# Substitutions in a nanobody against an Ltp-like HTH domain protein

Target sequence: MADPSVQLTGVVTSIEEHSEPNVHALSGPMVPLEPALTASQRNAVRTAKGYLDYTAFSRQGLIQQLAYEGFSTADATFAVDSITVDWNAQAAKAAKAYLDYSGFSRSGLIGQLEYEGYTPAQAAYGATAAGL

Starting nanobody sequence: EVQLLESGGGEVQPGGSLRLSCAASGFIFSIFQMSWYRQAPGKQREWVSVIKLLGKTKYAESVKGRFTISRDNAKNTLYLQMSSLRAEDTAVYYCAKARKRFGSGDVDYWGQGTLVTVKP

A model of the two together, with the target as the first chain:
């Protein structure tokens, strides 16, 4: 019955429309070079940035978190990939947070980071950067 | 080691209120989503509510509007404010920590539980 993994029905209600300006009345070429972002894509980007400001994520973890918020996988993937992120730095932040908790060996820390979606290289980088 | 220690259970009349607390230790509380579950006698443990990293909450339909989950990251404490209690809310209530810091996933650790009894 209860499933804590699926509860996001209110994502639409939190959408803020602040990126509207005029995209019309342009005197340039007839063919647009880039399509405008949808409201869903803009909200996904905003949500992704909010999560990154709060704590470290892996790329896959952030995509999964946005899907958990109710964004389609396509919109979540687009949003995360549209943000410039140093995923090694994210792994280092996560590793340091885990070591503040303590009780991790290097292999245990790498395993936990991989479980959270960091690649093996990112997890190894993070453990080393955190002093292991 | 992770510890989750629930308190605040007890007996209450229908329509009454209780506030459950869960003192957490052994992990960085503020970066994990936290949940409440409950188990009535003879039934499976069921999810009650979750509070996410950015403070959004979700509730099982059976408790929506009556229960409020909250957290105090400075005190490493999770709360469940229960109001308008009914006989069917009688259960042992469990604090739960997910293994992952994000998304849905397996419960990593359970508390020992605190009993709530709503007398008919």

The target is a putative host cell surface-exposed lipoprotein from Actinomycetes with an Ltp-like helix-turn-helix (HTH) domain. The binder is a 120-residue nanobody, and numbering runs sequentially along each chain. Every structure and binding outcome here is a computed prediction, not a measurement.

The site is largely helical and rich in tyrosines. The binder's first recognition loop, CDR1, meets target Tyr54, Ala97 and Tyr101. CDR2 lays two leucines against target Tyr51 and Tyr54 and pairs two lysines with target Glu69. In CDR3, Arg101 forms a salt bridge with target Glu116, Phe102 rests against target Phe57 and Gly61, and the flanking residues reach target Tyr68 and Tyr115. The starting design is the first running best.

1. Judged against the running best, K52R in CDR2 confers essentially no change in predicted binding. Binder Lys52 lies against target Tyr68 and forms a salt bridge with Glu69, while arginine keeps only the tyrosine contact. Elsewhere, binder Arg99 gains hydrogen bonds to target Gln112 and binder Gln33 loses one to target Gln65, so gains and losses may cancel. The substitution is not kept.

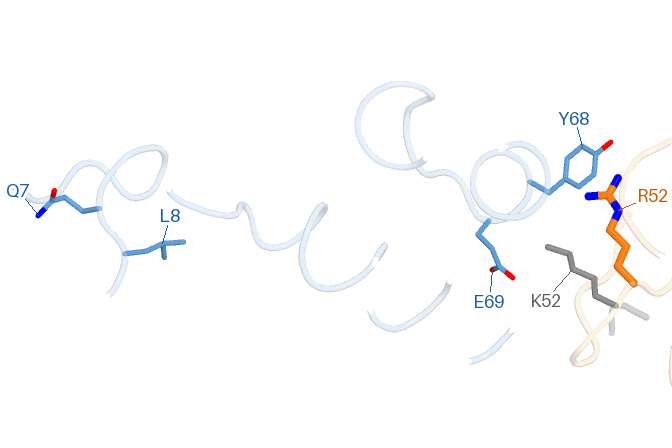
K52R near target Tyr68 and Glu69, with the old side chain in gray, the new one in orange and target residues in blue. Each close-up shows one of several predicted models, with close polar atoms joined by dashes; the text counts only contacts that most of the models share.

2. With S104G in CDR3, predicted affinity roughly matches the running best. Serine rests on target Tyr68, whereas glycine, lacking a side chain, only grazes it. The serine contact seems to be worth little, and the starting design stays.

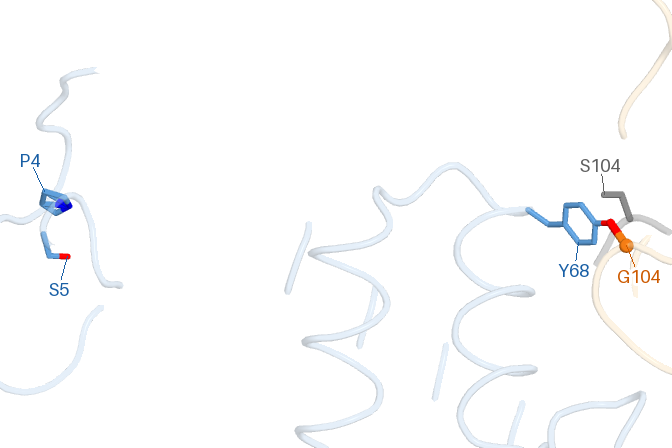
S104G beside target Pro4, Ser5 and Tyr68.

3. The thing to know about I31T is that it leaves the modelled interaction much as it was. Both isoleucine and threonine at this CDR1 position only brush target Thr55, which may be why a smaller, more polar side chain matters little. Binder Arg99 gains a backbone hydrogen bond to target Gln112, but the running best is unchanged.

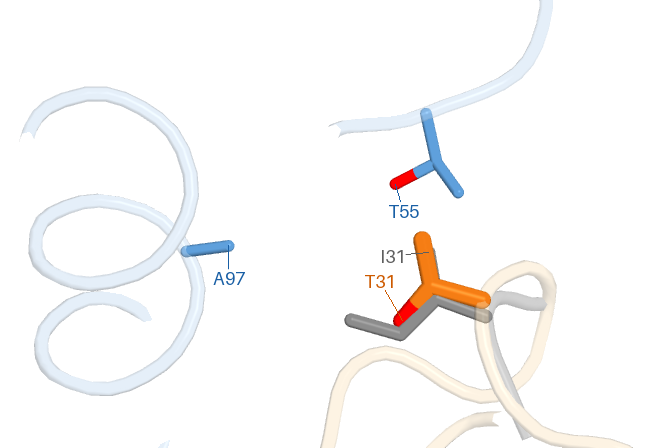
I31T with target Thr55 and Ala97.

4. Together, I28L, F32S, Q33E and S104E make predicted binding weaker. In the running best, binder Ile28 sits against target Ala97 and Tyr101, and binder Phe32 skims target Tyr98. Binder Gln33 hydrogen-bonds to target Gln65 and, like binder Ser104, touches target Tyr68. The variant cannot be placed reliably, so its contacts are unknown. Two new carboxylates may be unwelcome in the region of target Glu69, but no single substitution can be blamed, and all are dropped.

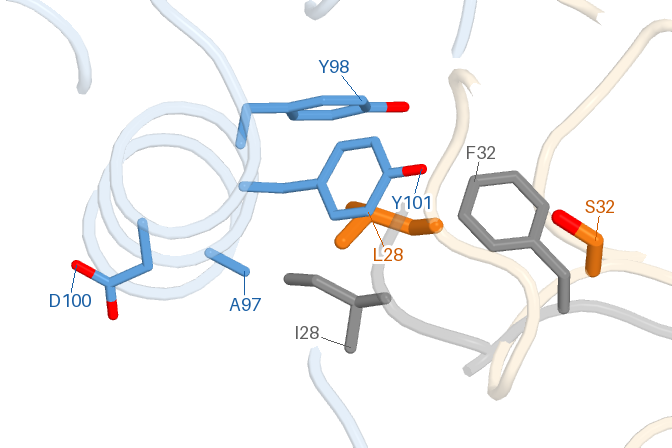
I28L and F32S with target Ala97, Tyr98, Asp100 and Tyr101.

5. Predicted binding with G103I worsens. The backbone of binder Gly103 hydrogen-bonds to target Gln65, and with isoleucine there the model finds no dependable arrangement of the complex. A bulky, branched residue may be hard to fit while CDR3 is held this way. Glycine stays.

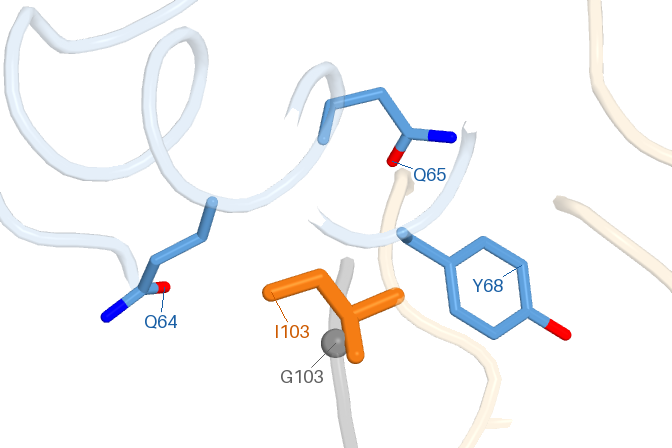
G103I with target Gln64, Gln65 and Tyr68.

6. The variant carrying I31T, K52R, A98P and K100S is predicted to engage the target more strongly than the running best does. The binder shifts, and its Arg52 hydrogen-bonds to the backbone of target Tyr68 in place of the lysine's salt bridge. Binder Ser100 keeps the contact with target Tyr115, binder Thr31 remains peripheral, and binder Pro98, like the alanine before it, makes no steady contact.

The backbones of binder Arg99 and Arg101 gain hydrogen bonds to target Gln112 and Glu116, respectively. The bonds from binder Arg101 to target Thr55 and from binder Gly103 to target Gln65 disappear. Proline restricts the backbone and may help reseat CDR3, but its effect is not isolated. All four substitutions are carried forward.

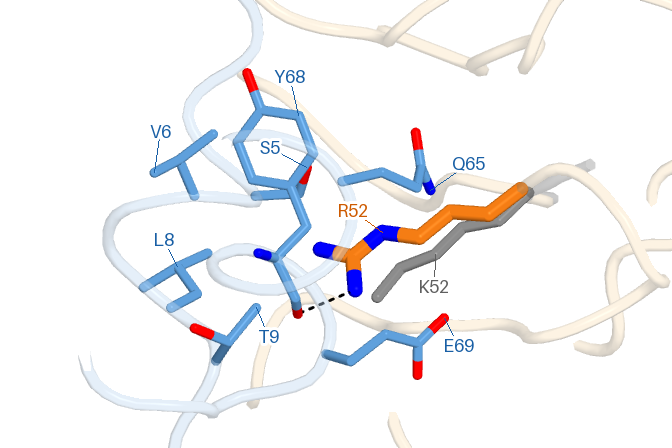
K52R with target residues including Gln65, Tyr68 and Glu69.

7. Judged against the new running best, G103I confers about the same predicted binding. Binder Gly103 now only grazes target Tyr68. Isoleucine settles against target Gln64, while binder Arg101 loses its packing with target Tyr98. The contrast with step 5 suggests that the shifted loop, already without its bond to target Gln65, has room for a side chain. The substitution is not kept.

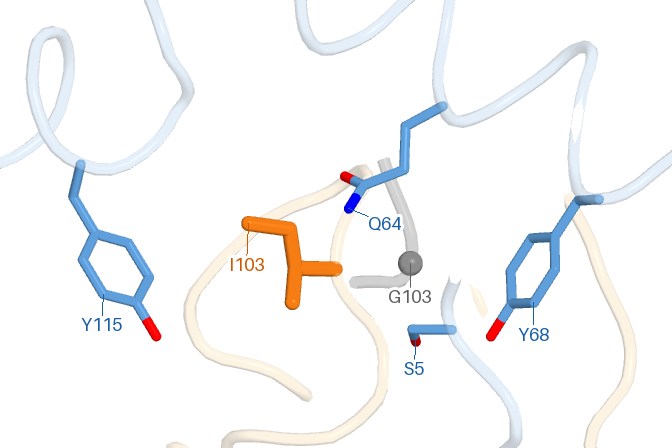
G103I with target Ser5, Gln64, Tyr68 and Tyr115.

8. With R101F on the binder, predicted affinity falls far below the running best. Arg101 forms a salt bridge and a backbone hydrogen bond with target Glu116, and it also hydrogen-bonds to target Tyr98 and the backbone of Ala56. The variant has no trustworthy placement. Phenylalanine offers bulk without charge or side-chain hydrogen-bond donors, so the polar network is probably what matters. Arginine stays.

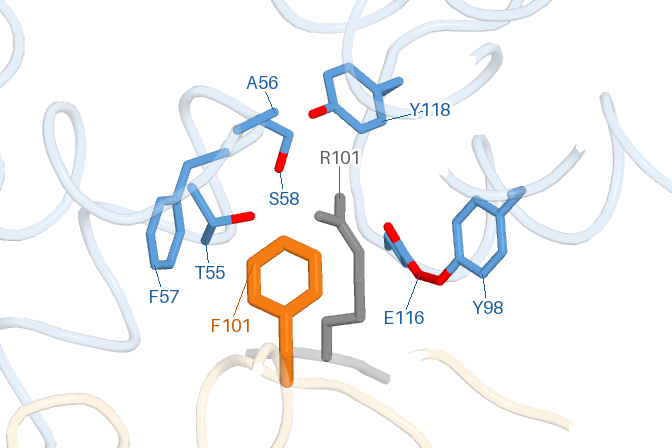
R101F with target residues including Ala56, Tyr98, Glu116 and Tyr118.

9. The thing to know about Q33E, L54I, R99K and S100F is that together they greatly weaken the predicted interaction. Beforehand, binder Leu54 lies against target Tyr51 and Tyr54, binder Arg99 and Ser100 meet target Tyr115, and binder Gln33 lightly touches target Gln65 and Tyr68. The variant's geometry is too uncertain to show whether the added charge or the altered shapes are responsible. None is kept.

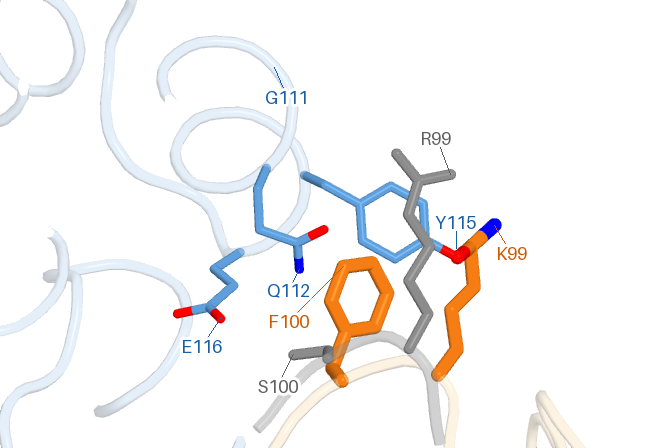
R99K and S100F with target Gly111, Gln112, Tyr115 and Glu116.

10. I28V makes predicted binding stronger. Isoleucine touches target Ala97 and Tyr101, while valine, one carbon smaller, keeps only Tyr101. The binder shifts, and its Arg101 gains a hydrogen bond to target Tyr118 while losing its packing with Tyr98. The benefit may come from this reseating, since the local contacts alone do not explain it. Val28 joins the running best.

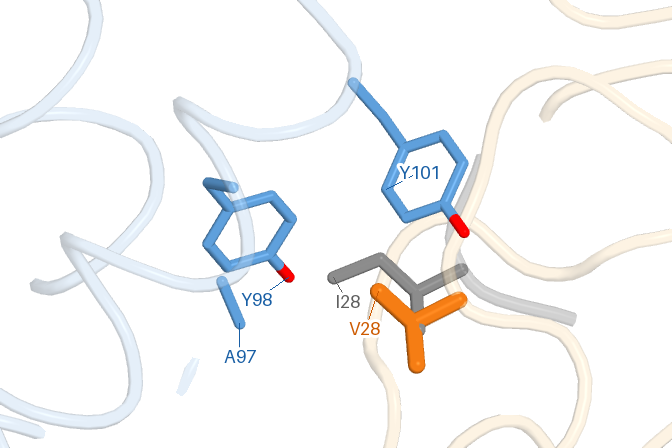
I28V with target Ala97, Tyr98 and Tyr101.

11. Predicted binding with S30D, L54I, S100F and S104G worsens sharply. In the running best, target Tyr54 receives both a backbone-mediated hydrogen bond from binder Ser30 and packing from binder Leu54. Binder Ser100 rests on target Tyr115, and binder Ser104 makes only glancing contacts. No reliable complex emerges for the variant, and it is discarded. L54I and S100F also appear in step 9, which makes them suspects, though neither is tested alone.

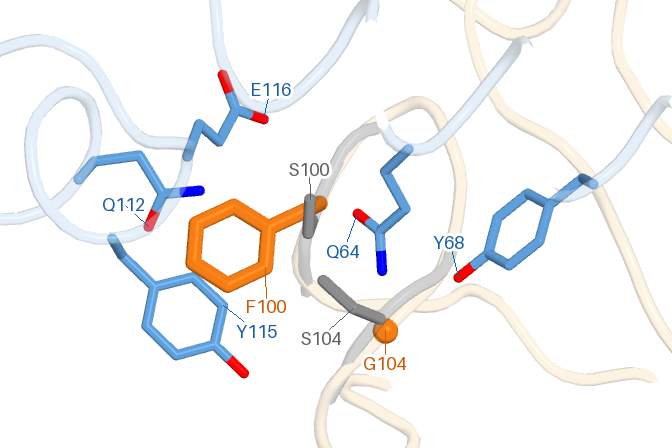
S100F and S104G, with the variant laid onto the earlier design's pose, near target Gln64, Tyr68 and Tyr115.

12. The variant carrying S30E, K56R, R99K and R101F is predicted to engage the target far less strongly than the running best does. The original four residues make polar contacts with target Tyr54, Glu69, Gln112 and Glu116, respectively, and their replacements cannot be located with confidence. R101F is very damaging alone and could account for the result, so little can be learned about the other three. The set is dropped.

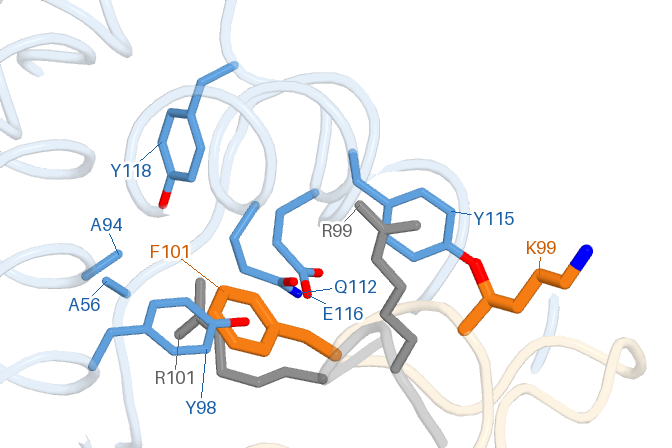
R101F and R99K with target residues including Ala56, Gln112, Tyr115 and Glu116.

13. Judged against the running best, L54K confers diminished predicted binding. Leucine touches both target Tyr51 and Tyr54, but lysine retains only Tyr51. Binder Ser104 and Asp106 gain contacts with target Tyr115, apparently too little to compensate. The two aromatic rings probably suit a compact hydrophobic side chain better than a flexible, charged one. Leucine stays.

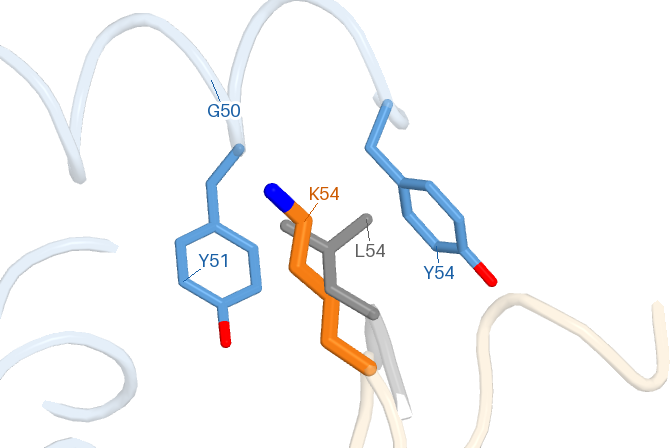
L54K with target Gly50, Tyr51 and Tyr54.

14. With F27G, S30Y, L53Y and R101Y on the binder, predicted affinity is greatly decreased. Before the change, binder Phe27 skims target Tyr101, binder Ser30 bonds to target Tyr54, and binder Leu53 nestles among target Tyr51, Tyr54 and Phe57. The variant yields no dependable structure. Tyrosine cannot reproduce the salt bridge from binder Arg101 to target Glu116, a likely cost given step 8, though the other substitutions may contribute. None is carried forward.

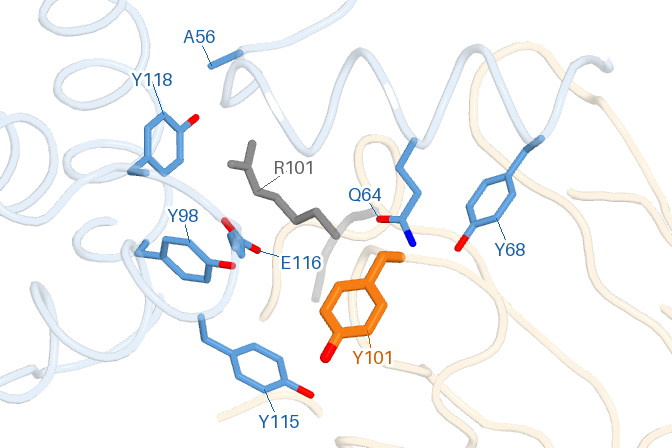
R101Y, with the variant laid onto the earlier design's pose, near target Ala56, Tyr98, Glu116 and Tyr118.

15. The thing to know about S104G here is that it strengthens the predicted interaction. Serine only brushes target Gln64, Tyr68 and Tyr115, and glycine's contacts are similarly faint. Elsewhere, binder Phe32 now packs against target Tyr98 and binder Asp106 gains a backbone hydrogen bond to target Tyr115, although binder Arg52 loses its bond to the backbone of target Tyr68. Glycine's flexibility may let CDR3 settle in a way that depends on the intervening changes, which would fit its neutral result in step 2. It is kept.

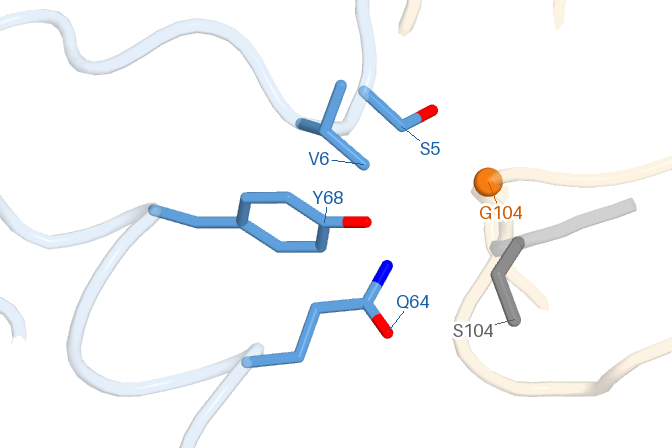
S104G, with the old binder laid onto the new pose, near target Ser5, Val6, Gln64 and Tyr68.

The overall best is the design from step 15, carrying I28V, I31T, K52R, A98P, K100S and S104G. Its predicted binding is far better than that of the starting design, and its interface is modelled with confidence.

Final nanobody sequence: EVQLLESGGGEVQPGGSLRLSCAASGFVFSTFQMSWYRQAPGKQREWVSVIRLLGKTKYAESVKGRFTISRDNAKNTLYLQMSSLRAEDTAVYYCAKPRSRFGGGDVDYWGQGTLVTVKP

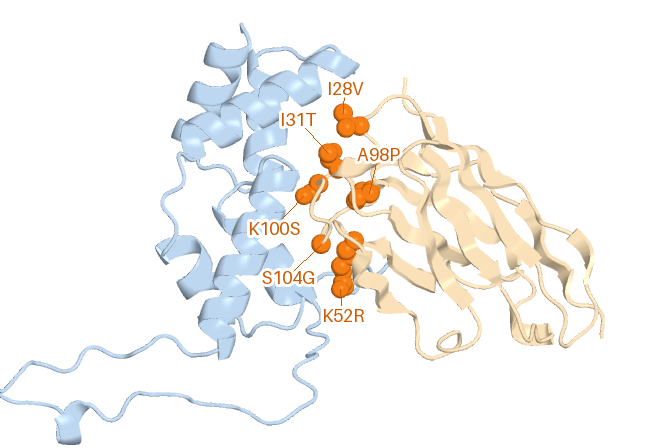
The whole final complex, with the target in pale blue, the binder in pale orange and side chains that differ from the start as orange spheres.

The predictions most clearly favor arginine at binder position 101, where it pairs with target Glu116 and hydrogen-bonds to Tyr118 and the Ala56 backbone. They also favor leucine over lysine at binder position 54, against target Tyr51 and Tyr54. Hydrophobic Leu53 and Phe102 on the binder cover target Phe57, while binder Ser30, Gln33 and Arg99 make hydrogen bonds with target Tyr54, Gln65 and Gln112, respectively. None of these five binder positions is varied alone, so their preferences are less certain.

Around this core, the predictions favor a binder with the smaller valine at 28, the combination of Thr31, Arg52, Pro98 and Ser100, and, in that setting, glycine at 104. They argue against an aromatic residue at 101 and against isoleucine at 103 in the starting loop. More tentatively, since the evidence comes only from combined substitutions, they disfavor acidic residues at 30 or 33 and the pairing of L54I with S100F.